Designing a nanobody against TsaE

TsaE is a bacterial protein that helps make threonylcarbamoyladenosine, a modified nucleoside in tRNA. The target here comes from Campylobacterota, and the sequence may cover just one domain. The site spans parts of two helices, nearby loops and a little of a strand, mixing acidic side chains with a few hydrophobic ones.

Target sequence: MCKEFLLGEDEIEVIISYLKELLENRDCIVILRGDLASGKTTLVKHFVKAIGLDDVVNSPTFSLQVVYGNEIFHYDLYNKTLEEFISLGMLEEFEKSGIHFVEWGSGKLENILNDYGFDVIVLDILKKDDKRLYKIDA

Starting nanobody: EVQLVESGGGVVQPGRSLRLSCAASGFILRKYFMHWVRQAPGKGLEWIGNIRLLGRTDYNPSLKSLVTISRDDSTNTLYLQMNSLRAEDTAIYYCARYNNRTRLFDYWGKGTLVTVSS

Predicted complex (target, then binder):
Amino acid sequence: MCKEFLLGEDEIEVIISYLKELLENRDCIVILRGDLASGKTTLVKHFVKAIGLDDVVNSPTFSLQVVYGNEIFHYDLYNKTLEEFISLGMLEEFEKSGIHFVEWGSGKLENILNDYGFDVIVLDILKKDDKRLYKIDA
Amino acid sequence: EVQLVESGGGVVQPGRSLRLSCAASGFILRKYFMHWVRQAPGKGLEWIGNIRLLGRTDYNPSLKSLVTISRDDSTNTLYLQMNSLRAEDTAIYYCARYNNRTRLFDYWGKGTLVTVSS
Repeated sequence: MCKEFLLGEDEIEVIISYLKELLENRDCIVILRGDLASGKTTLVKHFVKAIGLDDVVNSPTFSLQVVYGNEIFHYDLYNKTLEEFISLGMLEEFEKSGIHFVEWGSGKLENILNDYGFDVIVLDILKKDDKRLYKIDA
Repeated sequence: EVQLVESGGGVVQPGRSLRLSCAASGFILRKYFMHWVRQAPGKGLEWIGNIRLLGRTDYNPSLKSLVTISRDDSTNTLYLQMNSLRAEDTAIYYCARYNNRTRLFDYWGKGTLVTVSS
């Protein structure tokens, strides 16, 4: 089911509250899509804070994975091919209990994960003047 | 309709091996974490192990050297191989499906009884 939120910078808690409810007691992979500076890492930062974690959130662009509170896993595929990502054993990491945020996840990755039976949602972030459109395909 | 049916139980002598089967219908077995759990007489449930989506297995450390979990995707069947059976392995053995959308075991089989007796 597709759902959309058109939100200003000061309204990000609307999408965060929705995600908290959607992801409660759920092992899920959230593929984050959007151009550079669209707000993907910022969304992860607000989510981590909203569930009570004090971890410093930065994009793991140059590492394989960052983990927050043993329950939030954060990945960035900007500098990796899908084949490199898989060869490093990262699909096995998706089997760990928790929420997995994947920045720059391709449609090819989405299809692979669905074929294996992973629970996948896609969140697109689009800049719209001084606001952002969040599109969730769950 | 989702259904899990265990089979292969019975009376076996100590030291022998036994393979249990869990036939799944109504869903694609390899798309779920599948678990084996047992209950000995007068005791609580004891987790045996699981098989994950990508085929990796995890085991109860106390049973790890004695059991192997596998699946056959072409027959939609989960297996539990048990070796060097002991009297304390006497139990009802269940297979269960884990649902990652709810973090619950949503379907269980009726169980198959294994009795290890000399």

All structures and outcomes here are computed, and none has been tested at the bench. Residues are numbered sequentially along each chain, without an antibody numbering scheme. Each trial makes one or two swaps in the nanobody's binding loops (CDR1, CDR2 and CDR3) and is compared with the current lead, the best design so far.

What happens on changing Arg56 to Gly in CDR2? Predicted affinity increases, and this becomes the current lead. Arg56 only grazes the target's Glu95, and glycine makes no lasting contact, but the binder's Arg52 now forms a salt bridge with that glutamate. Removing a neighboring positive charge may let Arg52 settle there.

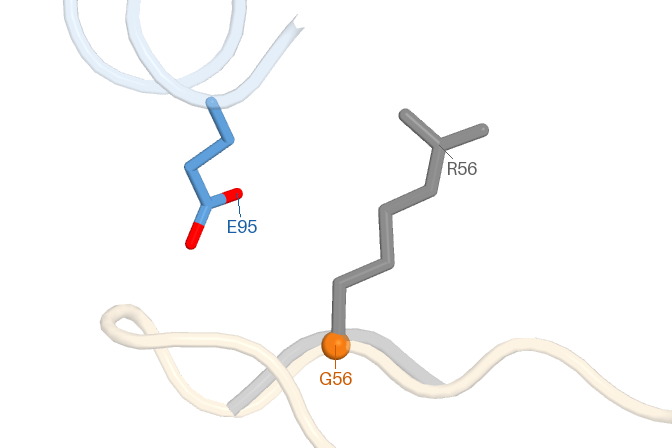
Arg56 to Gly beside the target's Glu95, with the old side chain gray, the new one orange and target residues blue. These views use one predicted model apiece and draw its polar contacts as dashes; only those that persist from model to model count as bonds in the text.

How do Arg30 to Leu in CDR1 and Leu53 to Glu in CDR2 fare together? They bring a large predicted loss. In the lead, Arg30 hydrogen bonds to the target's Asp115 backbone, while Leu53 rests against the target's Gly117 and Phe118 and bonds to Glu95 through its own backbone. The variant cannot be placed reliably. Glutamate may be repelled by this acidic surface, though either swap could be responsible.

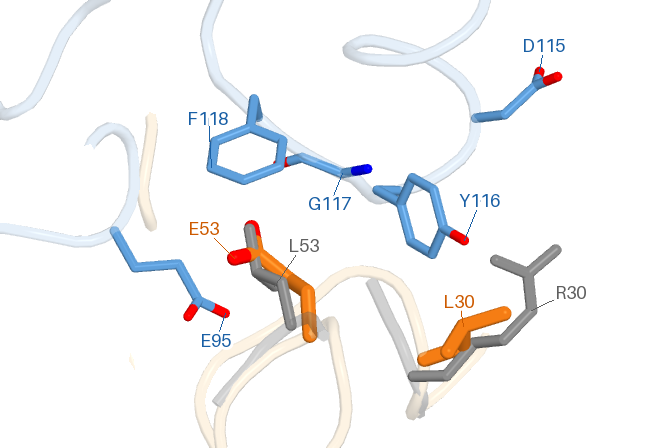
Arg30 to Leu and Leu53 to Glu, overlaid on the lead's pose near target residues Glu95, Asp115 and Phe118.

What about Leu54 to Arg in CDR2 with Asn100 to Thr in CDR3? Computed binding goes down sharply. Leu54 normally nestles among the target's Leu91, Glu92, Glu95, Tyr116 and Phe118, and Asn100 shares a backbone hydrogen bond with the target's Asp27. No dependable arrangement emerges afterward. Arginine may suit that partly hydrophobic pocket poorly, but the two effects cannot be separated.

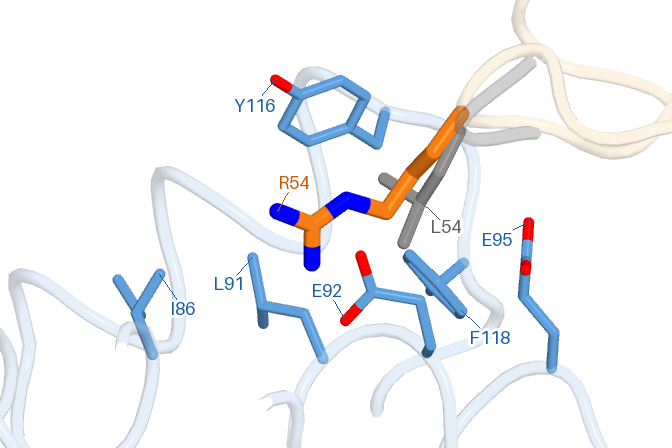
Leu54 to Arg, overlaid on the lead's pose near target residues Leu91, Tyr116 and Phe118.

Does Phe105 to Leu in CDR3 make a difference? The result is a better predicted binder, and the swap is kept. Neither side chain touches the target steadily, so the contacts do not explain the gain.

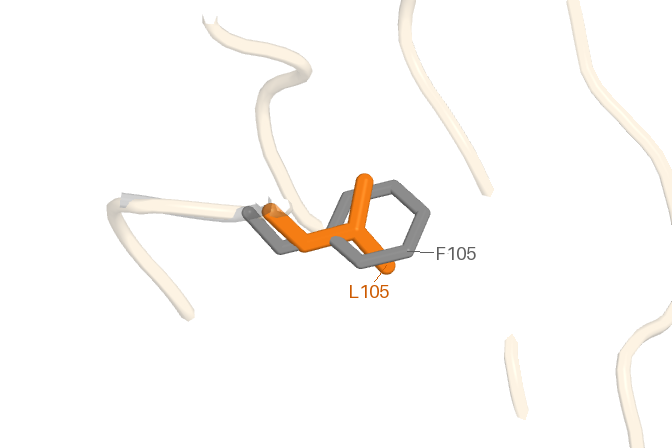
Phe105 to Leu, with no target residue close enough to draw.

What does Phe33 to Thr do in CDR1? It is predicted to destabilize the complex. The phenyl ring lies against the target's Glu95, whereas threonine has no steady contact, probably because it is too short.

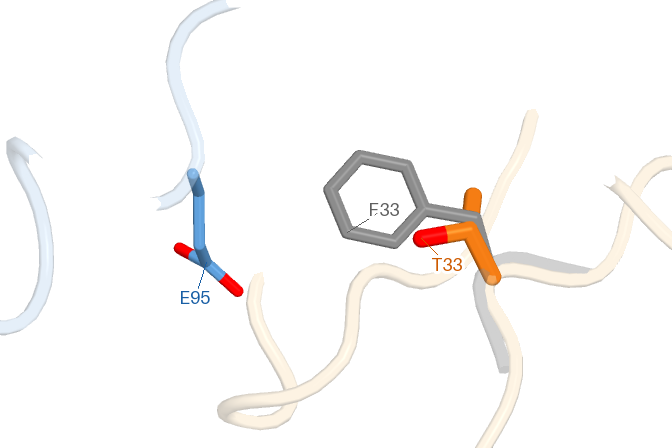
Phe33 to Thr beside the target's Glu95.

How does the design respond to Lys31 to Tyr in CDR1 plus Tyr98 to Val in CDR3? Predicted affinity decreases greatly. Lys31 sits against the target's Gly117, and Tyr98 hydrogen bonds to the target's Asp27, but the variant's placement is uncertain. Valine has no hydroxyl to offer, and tyrosine removes a positive charge at position 31; either could matter.

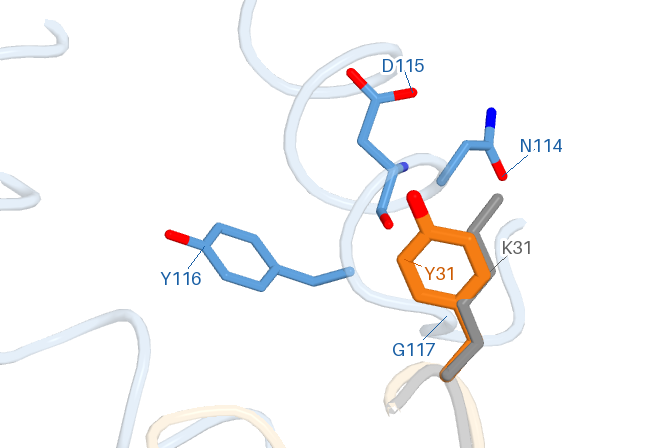
Lys31 to Tyr, overlaid on the lead's pose near target residues Asp115 and Gly117.

What follows from Arg101 to Ser and Arg103 to Tyr, both in CDR3? The variant is a far poorer predicted binder. The arginines form salt bridges with the target's Asp119 and Asp27, respectively, and without them no convincing complex appears. This suggests that the loop relies on positive charge, without showing which position matters more.

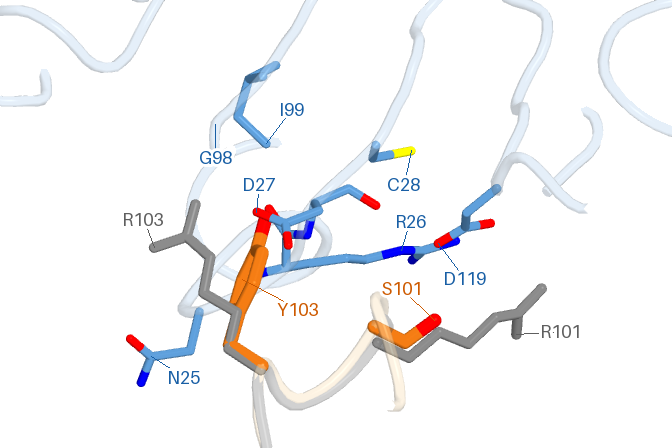
Arg101 to Ser and Arg103 to Tyr, overlaid on the lead's pose near target residues Arg26, Asp27 and Asp119.

And Phe33 to Tyr in CDR1 with Thr102 to Val in CDR3? The predicted loss is large. Tyr33 still leans on the target's Glu95 and adds a hydrogen bond to its backbone. The Val102 backbone bonds to the target's Asn25, which threonine only brushes. These contacts leave the loss unexplained, a reminder that extra hydrogen bonds need not improve a design.

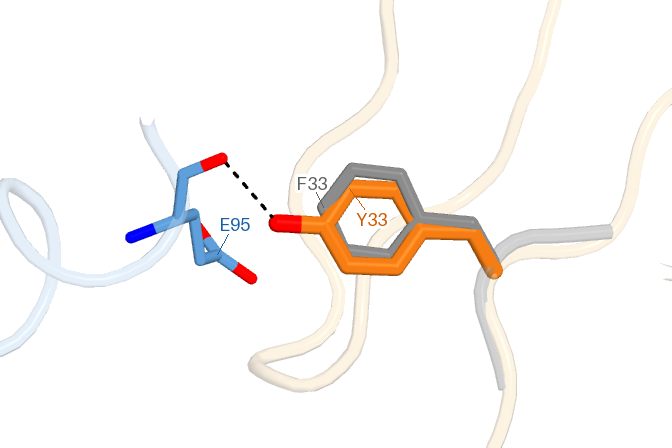
Phe33 to Tyr beside the target's Glu95.

What comes of Thr102 to Ser and Arg103 to Gly in CDR3? The pair is predicted to destabilize the complex severely. Arg103 lies along the target's Asn25, Arg26 and Asp27, bonding to the Arg26 backbone and pairing with Asp27's charge. Glycine merely skims Asn25, as position 102 does before and after. The binder's Arg101 also loses its packing against the target's Asp119. Losing Arg103 is the likelier cause, though it is not tested alone.

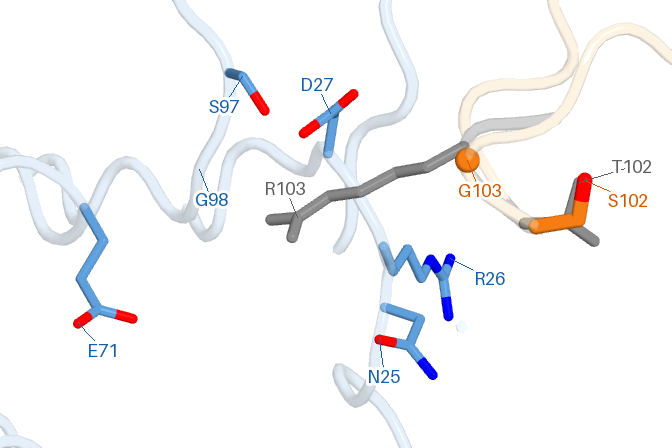
Thr102 to Ser and Arg103 to Gly near target residues Asn25, Arg26 and Asp27.

How about Asn100 to Pro with Arg101 to Lys in the same loop? Computed binding goes up, and both swaps join the current lead. Proline keeps the backbone hydrogen bond with the target's Asp27 and adds contact with its Asp119. Lysine preserves the salt bridge to Asp119, still close to the target's positively charged Arg26. Proline may also stiffen the loop usefully, but neither swap can take sole credit.

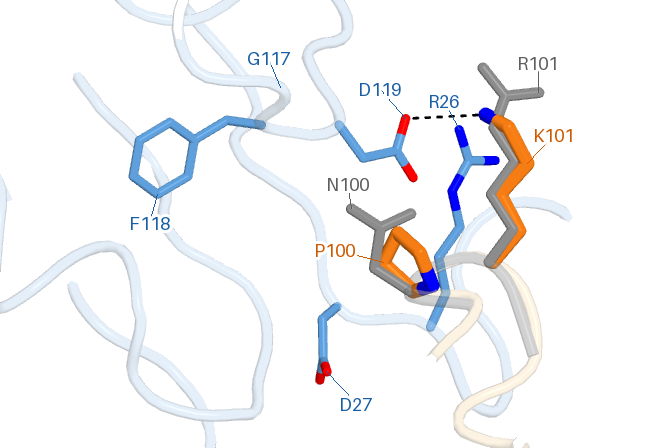
Asn100 to Pro and Arg101 to Lys near target residues Arg26, Asp27 and Asp119.

What is the effect of Lys101 to Trp? Predicted affinity decreases steeply. Tryptophan rests against the target's Arg26 and Asp119, removing the like-charge encounter but also the salt bridge, and the binder's Pro100 loses its contact with Asp119. Added packing by the binder's Leu54 and Tyr98 does not compensate. The charge pair seems worth more than a large ring.

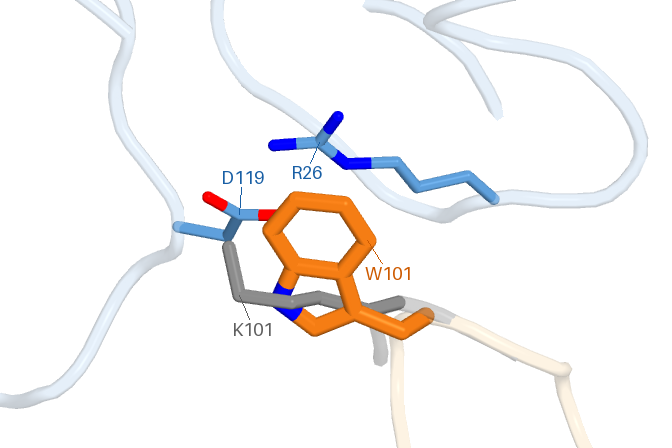
Lys101 to Trp near target residues Arg26 and Asp119.

Where does Lys31 to Val in CDR1 leave the design? It becomes a much poorer predicted binder. Lysine now touches the target's Asp115 as well as Gly117, while the valine variant has no reliable placement. A long, positive side chain plausibly suits this acidic helix end better than a short, branched one.

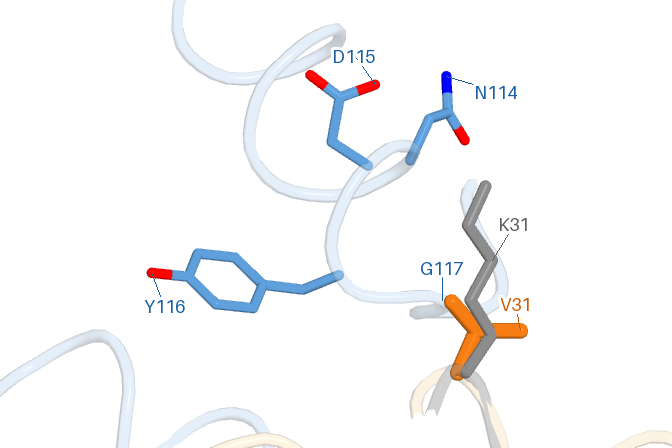
Lys31 to Val, overlaid on the lead's pose near target residues Asp115 and Gly117.

What if Leu54 to Val is paired with Arg103 to Tyr? A large predicted loss follows. The swaps shorten the CDR2 side chain that reaches the target's Leu91 and Tyr116 and remove the CDR3 charge that pairs with its Asp27. The resulting complex is too uncertain to read, and either change could be to blame.

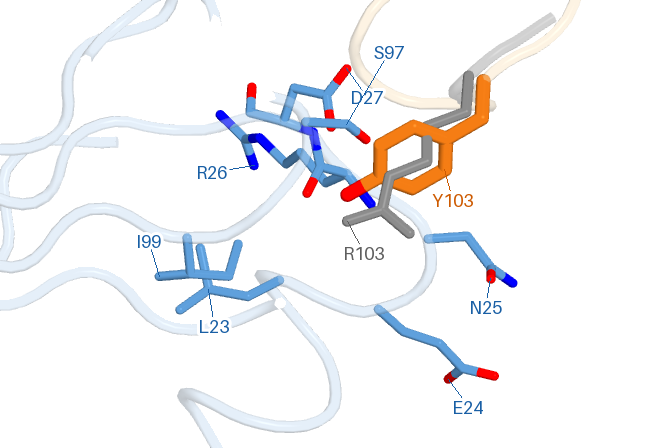
Arg103 to Tyr, overlaid on the lead's pose near target residues Asn25, Arg26 and Asp27.

How does Phe33 to Asn fare? Computed binding goes down. Like threonine, asparagine gives up the ring's contact with the target's Glu95, although the binder's Leu54 picks up contact with the target's Phe118. Small polar side chains appear unable to fill this space.

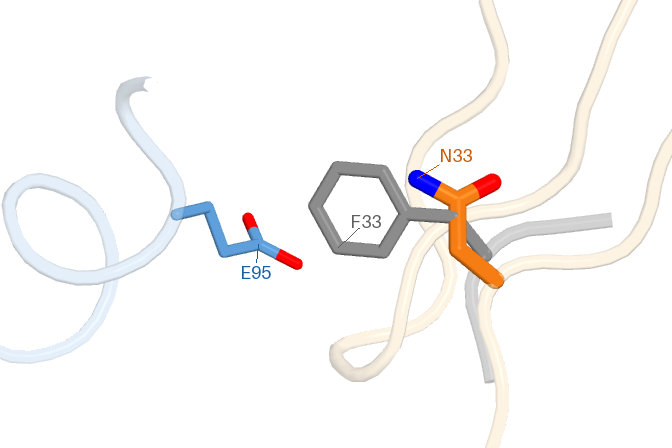
Phe33 to Asn beside the target's Glu95.

What does Arg52 to Asn do in CDR2? It is predicted to destabilize the complex greatly. Arginine lies against the target's Glu95 and forms a salt bridge with it, while the variant finds no convincing fit. Asparagine presumably lacks both the reach and the charge required.

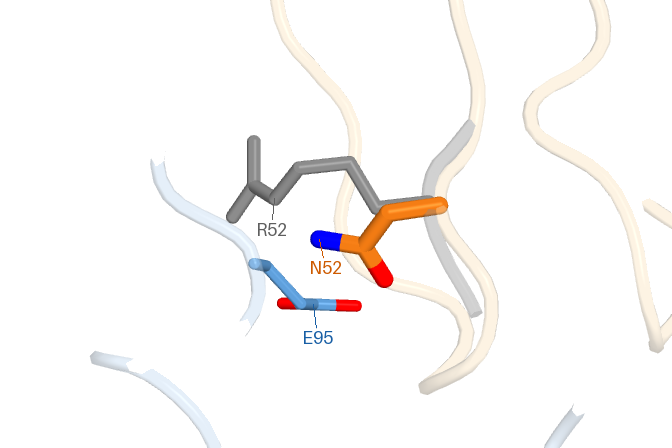
Arg52 to Asn, overlaid on the lead's pose beside the target's Glu95.

What happens with Leu54 to Lys? Predicted affinity decreases sharply. Leucine contacts the target's Leu91, Glu92, Glu95 and Tyr116; with lysine, the nanobody's position is unresolved. Despite the nearby glutamates, burying a charge against leucine and tyrosine is probably costly.

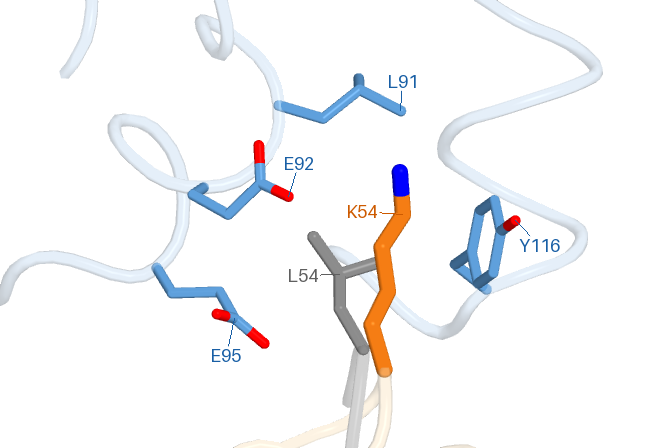
Leu54 to Lys, overlaid on the lead's pose near target residues Leu91, Glu92, Glu95 and Tyr116.

And Leu54 to Asn? This too is a large predicted loss, with no trustworthy structure to inspect. Asparagine is uncharged and close to leucine in size, which suggests that the pocket by the target's Leu91 and Tyr116 needs a hydrophobic occupant.

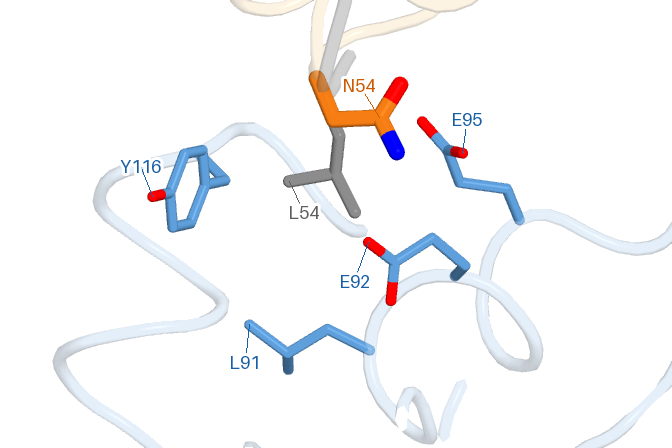
Leu54 to Asn, overlaid on the lead's pose near target residues Leu91, Glu92, Glu95 and Tyr116.

What about Leu54 to Phe? It makes a poorer predicted binder, though the drop is smaller than with lysine or asparagine. The ring keeps leucine's contacts, including the backbone hydrogen bond to the target's Glu95, and also reaches its Phe118. However, the binder's Leu53 loses contact with the target's Gly117, so the extra bulk may nudge the loop aside.

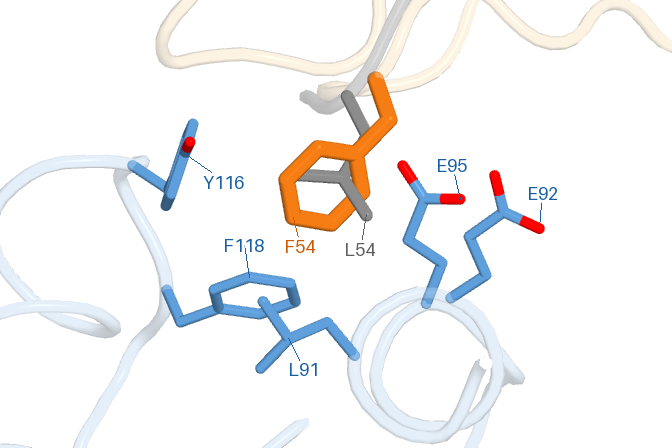
Leu54 to Phe among target residues Leu91, Glu95, Tyr116 and Phe118.

The best design overall carries Arg56 to Gly, Asn100 to Pro, Arg101 to Lys and Phe105 to Leu. It is a far better predicted binder than the start, with a confidently modelled interface.

Final sequence: EVQLVESGGGVVQPGRSLRLSCAASGFILRKYFMHWVRQAPGKGLEWIGNIRLLGGTDYNPSLKSLVTISRDDSTNTLYLQMNSLRAEDTAIYYCARYNPKTRLLDYWGKGTLVTVSS

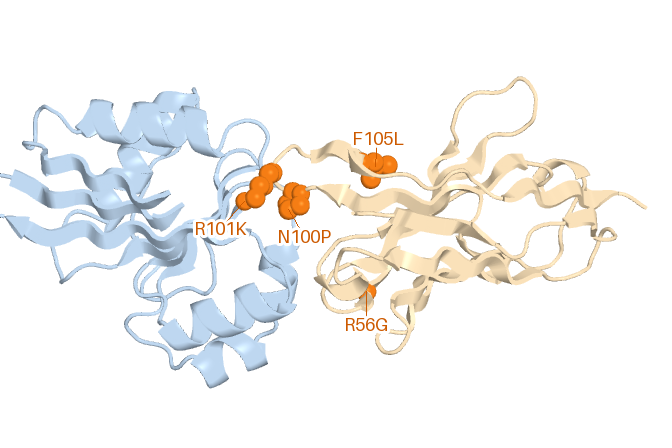
The final complex, with the target pale blue, the binder pale orange and side chains that differ from the start as orange spheres.

The predictions favor a binder that meets this target's acidic residues with positive side chains: Arg52 for the target's Glu95, Lys101 for its Asp119, Lys31 near its Asp115 and, judging from paired swaps, Arg103 for its Asp27. They also favor a medium-sized hydrophobic residue at binder position 54, where leucine does best, and phenylalanine at 33. Hydrogen bonds from the binder's Arg30 and Tyr98, and from the backbones of Leu53, Leu54 and Pro100, complete the modelled interface. The changes to avoid are polar, charged or bulkier residues at 54, small polar ones at 33, and trading a salt bridge for extra packing. Positive charge appears useful only where it is well placed, since the predictions prefer glycine to a loosely engaged arginine at 56.